# Study Questions: Substitutions in a Nanobody Against a Legionellaceae Acetyltransferase-Family Protein

The target is the multifunctional nucleotidyltransferase/glutamate rich protein GrpB/ribosomal protein alanine acetyltransferase from Legionellaceae, possibly one domain of it.

Target sequence: MNSNNDDFKIETQRLVLRPFNFEDLDAFSLICSDPKVMRFIGDGQPLDKETVRERMESWITSYEEQGFGLLALTLKENGKFLGFCGLMPQVVDGESYIELGYRLDSAFWGQGIASEAAKAVRDFAFKQLGLTHLISIIQVDNLASKKVAQNIGMDHLKRTHFKDVLVDVYFMKPNIFLDKNDNN

Starting nanobody, numbered sequentially from its first residue: EVQLVESGGGTVQPGGSLRLSCEVSGTISRIYLMGWDRQAPGKQRELVATIFDSGGTIYADSVKGRFAISRDKDKNTVYLEMNNLKPEDTAVYYCDVVGRRAGSGSLFASWGQGTQVTVSS

Folding the sequences together gives this model.
Amino acid sequence: MNSNNDDFKIETQRLVLRPFNFEDLDAFSLICSDPKVMRFIGDGQPLDKETVRERMESWITSYEEQGFGLLALTLKENGKFLGFCGLMPQVVDGESYIELGYRLDSAFWGQGIASEAAKAVRDFAFKQLGLTHLISIIQVDNLASKKVAQNIGMDHLKRTHFKDVLVDVYFMKPNIFLDKNDNN
Amino acid sequence: EVQLVESGGGTVQPGGSLRLSCEVSGTISRIYLMGWDRQAPGKQRELVATIFDSGGTIYADSVKGRFAISRDKDKNTVYLEMNNLKPEDTAVYYCDVVGRRAGSGSLFASWGQGTQVTVSS
Repeated sequence: MNSNNDDFKIETQRLVLRPFNFEDLDAFSLICSDPKVMRFIGDGQPLDKETVRERMESWITSYEEQGFGLLALTLKENGKFLGFCGLMPQVVDGESYIELGYRLDSAFWGQGIASEAAKAVRDFAFKQLGLTHLISIIQVDNLASKKVAQNIGMDHLKRTHFKDVLVDVYFMKPNIFLDKNDNN
Repeated sequence: EVQLVESGGGTVQPGGSLRLSCEVSGTISRIYLMGWDRQAPGKQRELVATIFDSGGTIYADSVKGRFAISRDKDKNTVYLEMNNLKPEDTAVYYCDVVGRRAGSGSLFASWGQGTQVTVSS
């Protein structure tokens, strides 16, 4: 442990991404109770507060063990909890990957916030963690999430089943074009 | 310094075949993956195929079953066998690599200058 982890954050123009803490439970539970938010997550059902608590506990533990994970997404100006953006190990069709995922309060959709957060997490993953590639796993009708994946530079890789749901998998490597102007 | 040299592009008729190659050179301590992307006029760049250091491969759905990626680890060279080519495969094809520089150990990602593939009658 790690009081150093309590100080960790990623800042963007409008956002602060930080580790979850248990004070986030009420705000996150409200987001996960929203049918619009959950429509394209898992079986499409809103989550009760106990399920949200269990998942948050798992994510906090995972972050402490791995040194990365899902991060609470907050508004820089007032600290309002908006959802999450971060990294999660996944197995797709028998192969291990690191997924970049995000979930945002519906009141803040349409403002470029998911893309802003995802770009910051992407850069952290490649530049600080040294990851060599990323995926996003997106249910086939979730067009908004596909747009975020495209905005951060991912390509459609394949359509497959993941946990019995039909999904599109998006994939990216580090942004080679930015490095090319540095003459390697 | 890391350099990528692509070759094997050209013009073929629909149904034809081409083999692209890309040799990676420079001060490299490790390569994690190599691959091919492509960009058609007026379209976004898209992934075509990737091969990992482990030997695992990924293909875009649009090329699966027609294209095969392989590598020669001794020569740091990646190949793309393209069969049953279609007009929609017309694009500039870019070799790419993700690895670590010798000495510093810093992560790098590089793309080559690209090689044109044209499929037309």

Structures and verdicts alike are computed, not measured: a structure prediction model's own judgement of the interface, with no assay behind it, decides every label below.

Step 1. Q: The starting design is the first running best. Asp96 sits in CDR3 of the binder. What is the effect of D96N, which keeps the side chain's size but removes its negative charge?
A: D96N is predicted to be deleterious, so the starting design remains the running best. Before the change, binder Asp96 forms a salt bridge with target Lys173. With Asn96 the model does not settle on a trustworthy arrangement, so the new contacts cannot be read. The likely reason is charge: a neutral amide can still be polar, but it cannot pair with a lysine as an acid does.

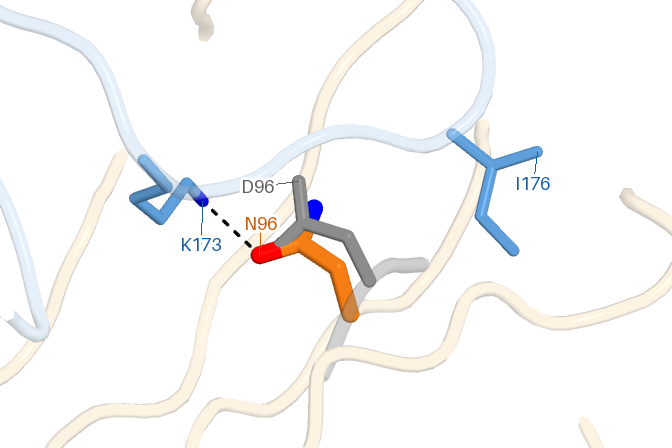
Close-up of D96N, with the old side chain in gray, the new one in orange and target residues Lys173 and Ile176 in blue. Only one of the repeated predictions is pictured each time, with dashes for its possible hydrogen bonds; the text follows the consensus of the predictions, so the two can differ.

Step 2. Q: Arg100 is also in CDR3. What happens with R100V, which trades a long, positively charged side chain for a short, nonpolar one?
A: A predicted loss follows, and the running best is unchanged. In the starting design Arg100 makes only marginal contact with target Gly130, and the placement of Val100 is too uncertain to interpret. So slight a contact does not explain the result well. The substitution does remove both charge and reach, but which of these matters cannot be told from this step.

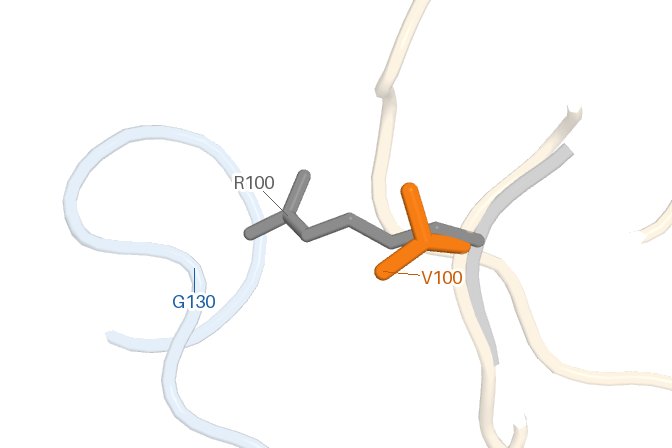
Close-up of R100V, with the variant laid onto the earlier design's pose and target residue Gly130 drawn.

Step 3. Q: Two substitutions arrive together: S54T in CDR2, which adds a methyl group, and L107P in CDR3, which swaps one nonpolar residue for another. How does the pair fare?
A: The pair ranks better and becomes the running best, so both Thr54 and Pro107 are carried forward. Residue 54 has no lasting contact with the target before or after, while residue 107 rests against target Gly130 in both versions. The visible gains lie elsewhere, as the binder shifts on the target. Binder Gln39 now packs against Phe177, and Arg45 forms a salt bridge with Asp155 and a hydrogen bond to the backbone of Gly153. This step alone cannot say which substitution deserves the credit.

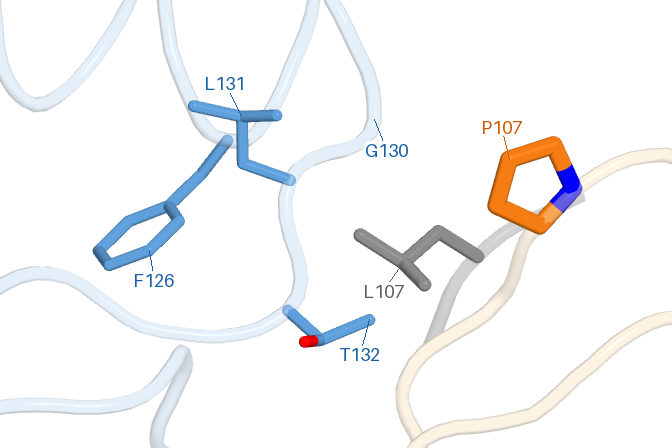
Close-up of L107P, with target residues Phe126, Gly130, Leu131 and Thr132 drawn.

Step 4. Q: L33Y in CDR1 enlarges a nonpolar side chain and adds a hydroxyl group, while D96P in CDR3 replaces the acid with a nonpolar residue. What is the combined effect?
A: Together they are predicted to strongly destabilize the complex, and neither is kept. In the running best, Leu33 packs against target Thr132 and Asp96 holds its salt bridge with Lys173. Neither new residue is placed reliably. Proline cannot replace the lost negative charge, which probably contributes, but the share belonging to L33Y stays unknown.

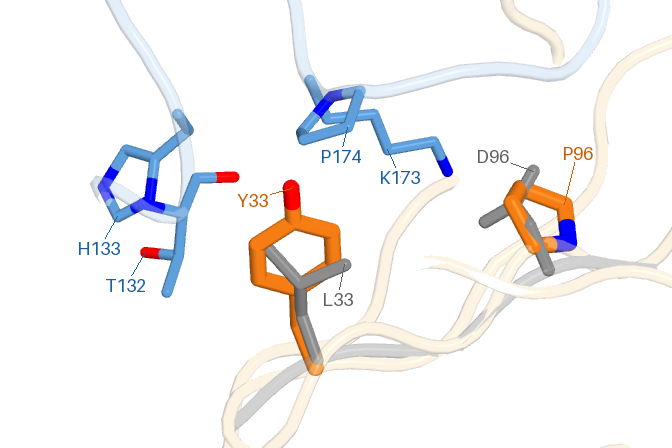
Close-up of L33Y and D96P, with the variant laid onto the earlier design's pose and target residues Thr132, His133, Lys173 and Pro174 drawn.

Step 5. Q: Tyr59 lies in CDR2. What does Y59T do, given that it replaces a large aromatic side chain with a small polar one?
A: Y59T is predicted to destabilize the complex, and the running best stands. Tyr59 only grazes target Leu157, and Thr59 has no lasting contact at all. The binder also shifts on the target. Losing aromatic bulk may matter here, but so light an original contact leaves much of the loss unexplained.

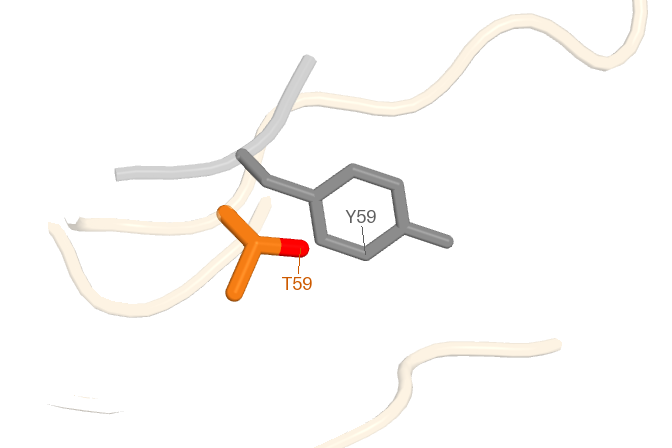
Close-up of Y59T, where no target residue is close enough to be drawn.

Step 6. Q: Ile58, another CDR2 residue, is nonpolar and of medium size. What is the result of I58W, which puts a much larger aromatic ring in its place?
A: The substitution ranks far worse and is dropped. Ile58 packs against target Leu157 and Phe171, two nonpolar neighbors that suit its own nonpolar side chain. Trp58 is not placed with confidence, so no clash can be claimed as seen. Since tryptophan is also largely nonpolar, its extra size is the more likely problem.

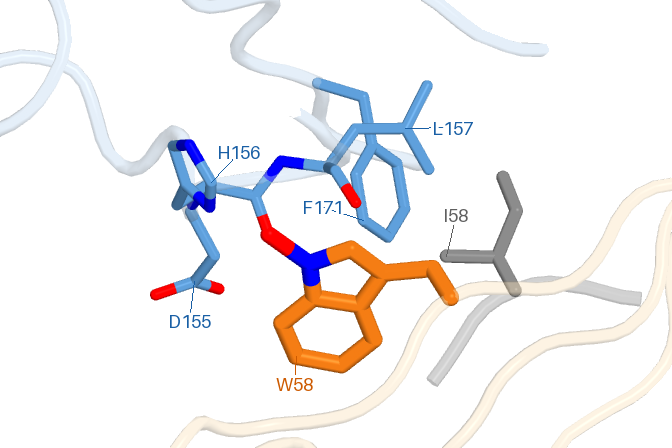
Close-up of I58W, with target residues Asp155, His156, Leu157 and Phe171 drawn.

Step 7. Q: Phe52 is in CDR2. How does the complex respond to F52H, which keeps a ring but makes it smaller and more polar?
A: A large predicted loss results, and Phe52 stays. This side chain packs against target His133 and Phe171, but the model gives no dependable position for His52. A plausible reading is that the added polarity suits this packing site poorly.

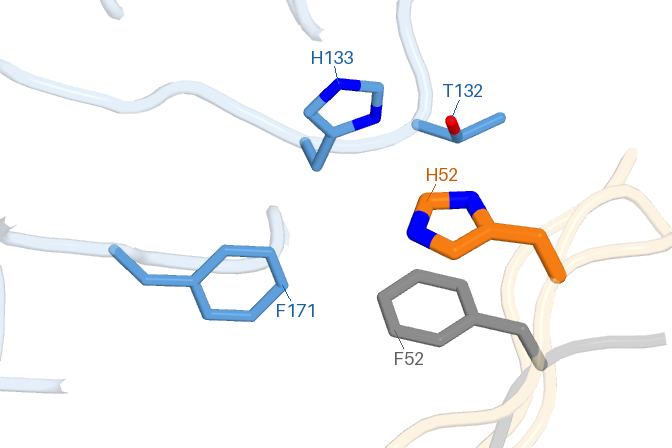
Close-up of F52H, with target residues Thr132, His133 and Phe171 drawn.

Step 8. Q: Y32K in CDR1 exchanges an aromatic ring for a flexible positive charge, and I58L in CDR2 exchanges one nonpolar side chain for another of equal size. What do they do together?
A: The pair is predicted to be deleterious, so the running best is kept. Both new residues retain the old contacts: Lys32 with target Thr132, and Leu58 with Leu157 and Phe171. Arg100 gains a hydrogen bond to the backbone of Gly130. Against that, Gln39 loses its packing on Phe177, and Arg45 loses its hydrogen bond to the backbone of Gly153. Those losses may outweigh the gain, but the pair does not show which substitution causes them.

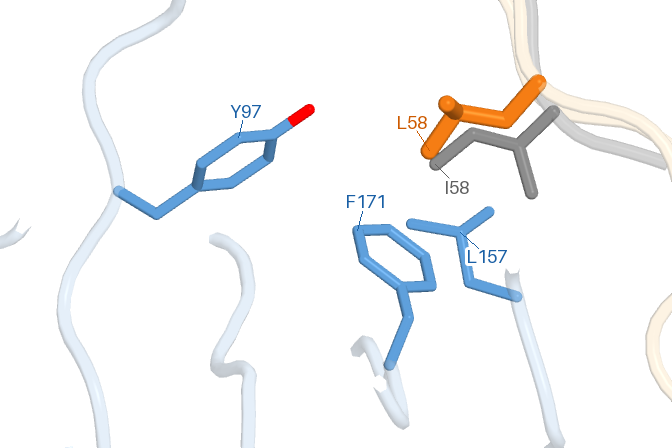
Close-up of I58L, with target residues Tyr97, Leu157 and Phe171 drawn.

Step 9. Q: F52Y is a gentler test of CDR2 position 52, since it keeps the aromatic ring and adds only a hydroxyl group. Does the complex tolerate it?
A: No: F52Y is predicted to destabilize the complex strongly, and it is not carried forward. Phe52's packing against target His133 and Phe171 gives way to an arrangement too uncertain to read. Because the ring is preserved, the added polar group is the likeliest cause, which agrees with the histidine result at this position.

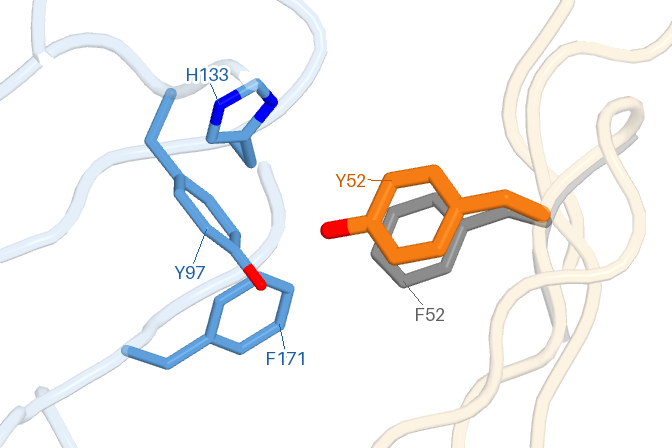
Close-up of F52Y, with target residues Tyr97, His133 and Phe171 drawn.

Step 10. Q: T50E in CDR2 introduces a negative charge, and V98I in CDR3 slightly enlarges a nonpolar side chain. What is their joint effect?
A: The two together rank far worse, leaving the running best as it was. Beforehand, Thr50 hydrogen-bonds to target Lys173, and Val98 packs against Thr132 and Pro174. Afterwards, neither residue is modelled reliably. An acid near a lysine can look attractive on charge alone, yet this pair gives no sign of a benefit. Which substitution does the harm cannot be separated.

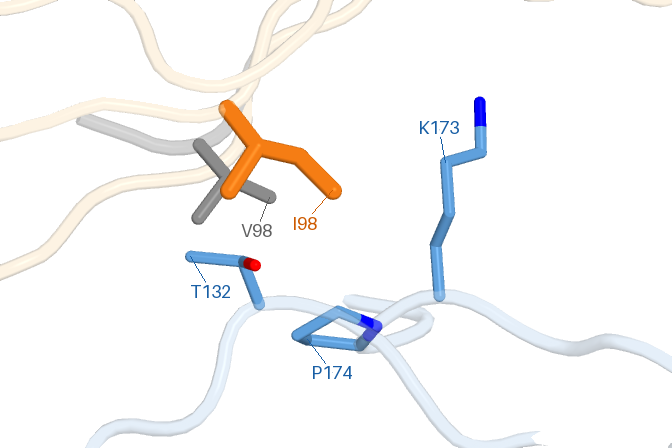
Close-up of V98I, with target residues Thr132, Lys173 and Pro174 drawn.

Step 11. Q: F52Q and I58W both fall in CDR2. The first replaces an aromatic side chain with a polar amide, and the second again places tryptophan at position 58. How does the double variant rank?
A: It shows a large predicted loss, and both original residues remain. Phe52 normally packs against target His133 and Phe171, while Ile58 packs against Leu157 and Phe171. No reliable placement emerges for either replacement. I58W alone already ranks far worse, so it could account for this outcome by itself, and the effect of F52Q stays hidden.

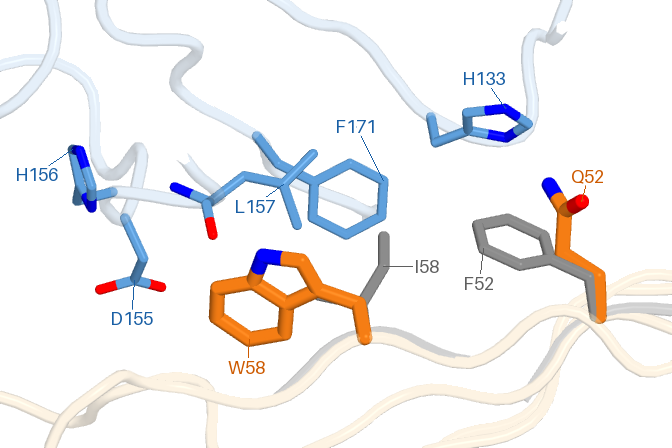
Close-up of I58W and F52Q, with the variant laid onto the earlier design's pose and target residues His133, Asp155, His156, Leu157 and Phe171 drawn.

Step 12. Q: Gly56 in CDR2 has no side chain and no lasting contact with the target. What does G56H bring?
A: G56H is predicted to stabilize the complex, and the design carrying it becomes the running best. His56 packs against target Glu95 and forms a hydrogen bond to Tyr97, where glycine offered neither contact. The probable benefit is simple: a polar ring now reaches polar target residues that were previously left unused.

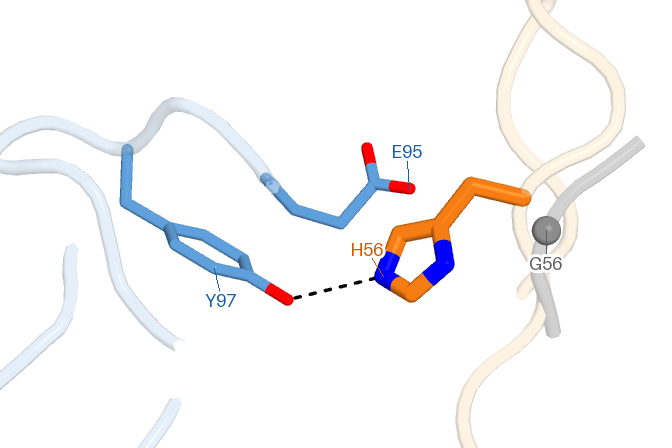
Close-up of G56H, with target residues Glu95 and Tyr97 drawn.

Step 13. Q: With His56 now in place, I58W is tried again in CDR2. Does the new background change its effect?
A: It does not: I58W still ranks far worse, and Ile58 is retained. The isoleucine continues to pack against target Leu157 and Phe171, while the tryptophan again lacks a believable placement. The repeat supports the earlier inference that this site does not readily accept so large a side chain.

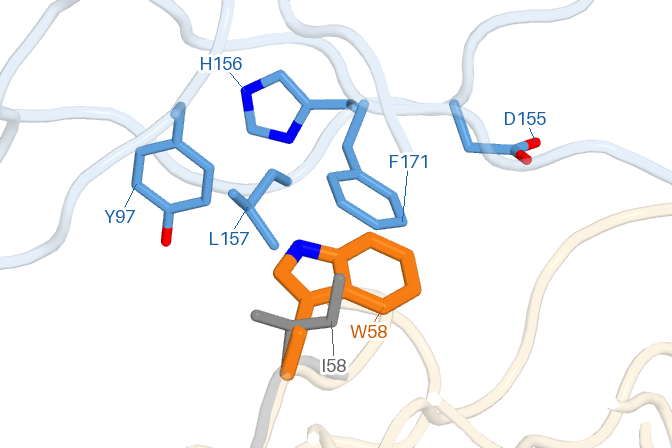
Close-up of I58W, with the variant laid onto the earlier design's pose and target residues Tyr97, Asp155, His156, Leu157 and Phe171 drawn.

Step 14. Q: H56K replaces the CDR2 histidine with a longer side chain that carries a full positive charge. Is this predicted to help or hurt?
A: H56K is predicted to be strongly deleterious, so His56 stays. The histidine packs against target Glu95 and hydrogen-bonds to Tyr97, but the position of Lys56 is unclear. A positive charge might be expected to suit Glu95, so charge alone does not explain the result. Losing the ring may be part of the cause.

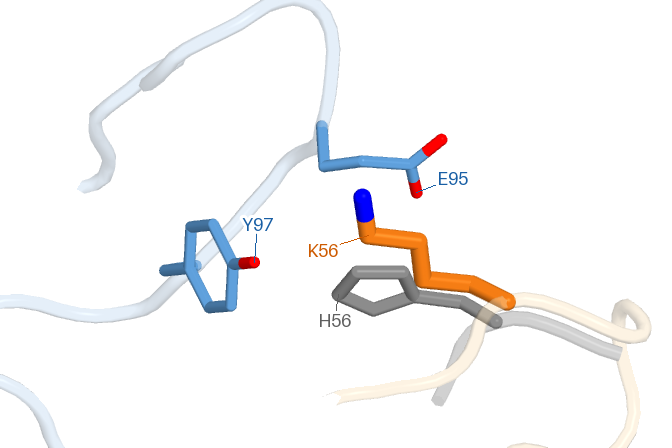
Close-up of H56K, with target residues Glu95 and Tyr97 drawn.

Step 15. Q: F52M in CDR2 replaces a nonpolar ring with a flexible nonpolar chain, and D96S in CDR3 replaces an acid with a small, neutral, polar residue. What comes of the pair?
A: The result is a predicted loss, and neither substitution is kept. Met52 still packs against target His133 and Phe171. Ser96, however, has only a hydrogen bond to Lys173 where Asp96 had a salt bridge, and Thr50 loses its own hydrogen bond to the same lysine. Weaker engagement of Lys173 is a reasonable explanation, though Met52 may also contribute.

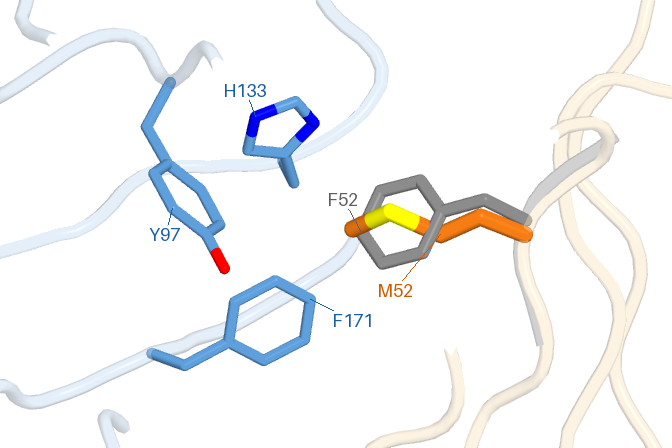
Close-up of F52M, with target residues Tyr97, His133 and Phe171 drawn.

Step 16. Q: Tyr32 in CDR1 packs against target Thr132. What is the outcome of Y32G, which removes the side chain altogether?
A: Y32G is predicted to be beneficial, and the design with Gly32 is the new running best. Gly32 has only a trace of contact with Thr132, so local packing is given up. Meanwhile, Arg100 gains a hydrogen bond to the backbone of target Leu129. The bulky ring is evidently not needed in this model, and the new hydrogen bond may more than repay its loss.

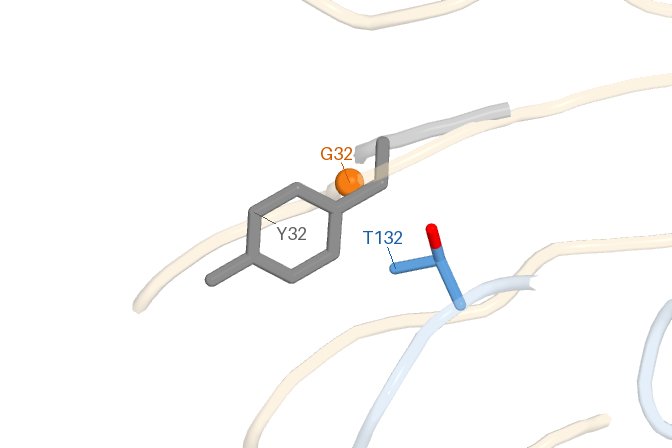
Close-up of Y32G, with target residue Thr132 drawn.

Step 17. Q: P107L restores the original CDR3 leucine while every other accepted substitution stays. What does the reversal do?
A: It ranks far worse, so Pro107 remains. Both residues pack against target Gly130, and both are nonpolar, so neither that contact nor polarity explains the difference. The visible change is that Arg100 loses its hydrogen bond to the backbone of Leu129, which may account for part of the loss. The step isolates position 107 and favors proline there in this background. It leaves the contribution of S54T open.

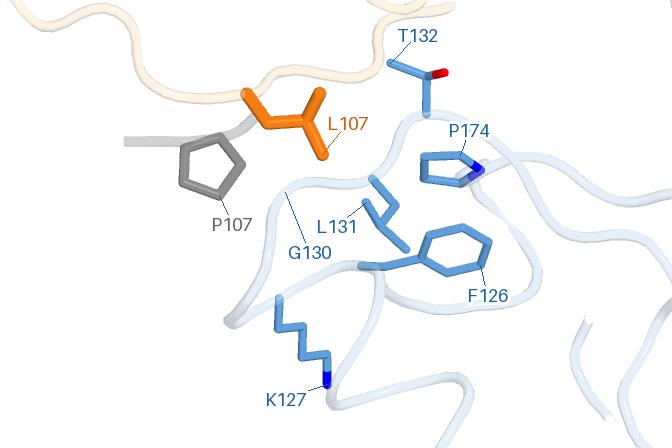
Close-up of P107L, with target residues Phe126, Lys127, Gly130, Leu131, Thr132 and Pro174 drawn.

Step 18. Q: Ser104 is a CDR3 residue with no lasting target contact. What does S104T, a small change that keeps the hydroxyl group, do?
A: S104T is predicted to be neutral, and the running best is unchanged. Thr104 has no lasting contact either, which fits the absence of any clear effect.

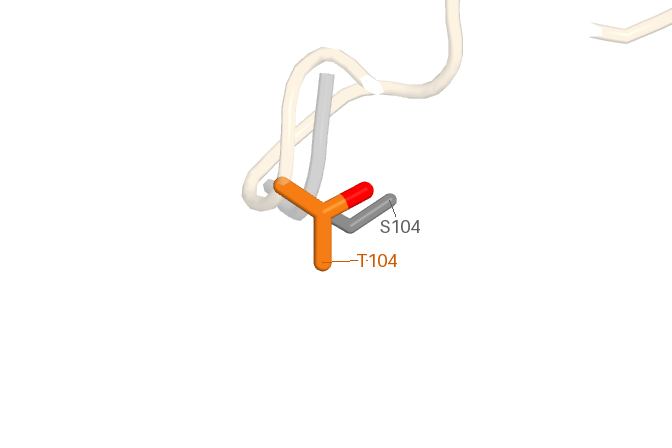
Close-up of S104T, where no target residue is close enough to be drawn.

The overall best is the design from Step 16, which carries S54T, L107P, G56H and Y32G. It ranks far better than the starting design, although the model is only moderately confident in its interface.

Final sequence: EVQLVESGGGTVQPGGSLRLSCEVSGTISRIGLMGWDRQAPGKQRELVATIFDTGHTIYADSVKGRFAISRDKDKNTVYLEMNNLKPEDTAVYYCDVVGRRAGSGSPFASWGQGTQVTVSS

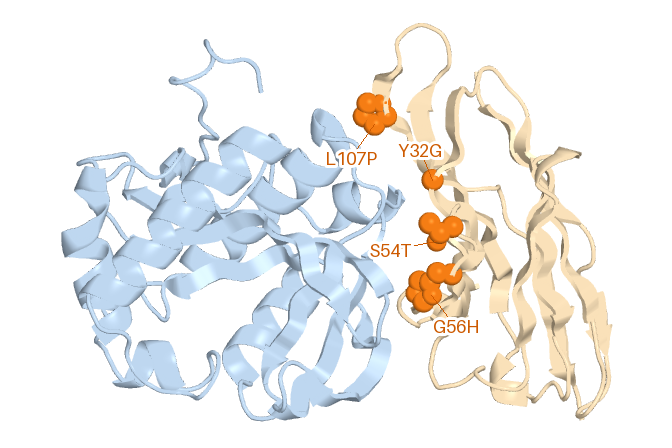
The whole final complex, with the target in pale blue, the binder in pale orange and the side chains that differ from the start as orange spheres.

Q: What does this target want from a binder?
A: The predictions favor a negative charge facing target Lys173. Asp96 and Asp37 both form salt bridges with it, and Thr50 adds a hydrogen bond. Every replacement of Asp96 ranks worse, although only asparagine was tried alone. Asp37 was never varied.

They also favor a nonpolar patch against target His133, Leu157 and Phe171. Position 52 wants phenylalanine: histidine and tyrosine each bring a large predicted loss, so added polarity is best avoided. Methionine and glutamine were tried only alongside other substitutions. Position 58 suits isoleucine, and tryptophan is to be avoided. Leucine there remains unresolved, because it came with Y32K.

At position 56, histidine ranks above both glycine and lysine, reaching Glu95 and Tyr97. Position 107 favors proline over leucine, and position 32 favors glycine over tyrosine. Arg100 is worth keeping, since valine ranks worse and the arginine hydrogen-bonds to the backbone of Leu129 in the final model. Tyr59 is also better kept than changed to threonine, though its contacts explain little.

Arg45 appears to help through Asp155, Gly153 and Phe177, but it was never varied. Changes at positions 33, 50 and 98 were seen only in losing pairs, so their separate effects are unknown. Position 104 tolerates a small change without apparent gain.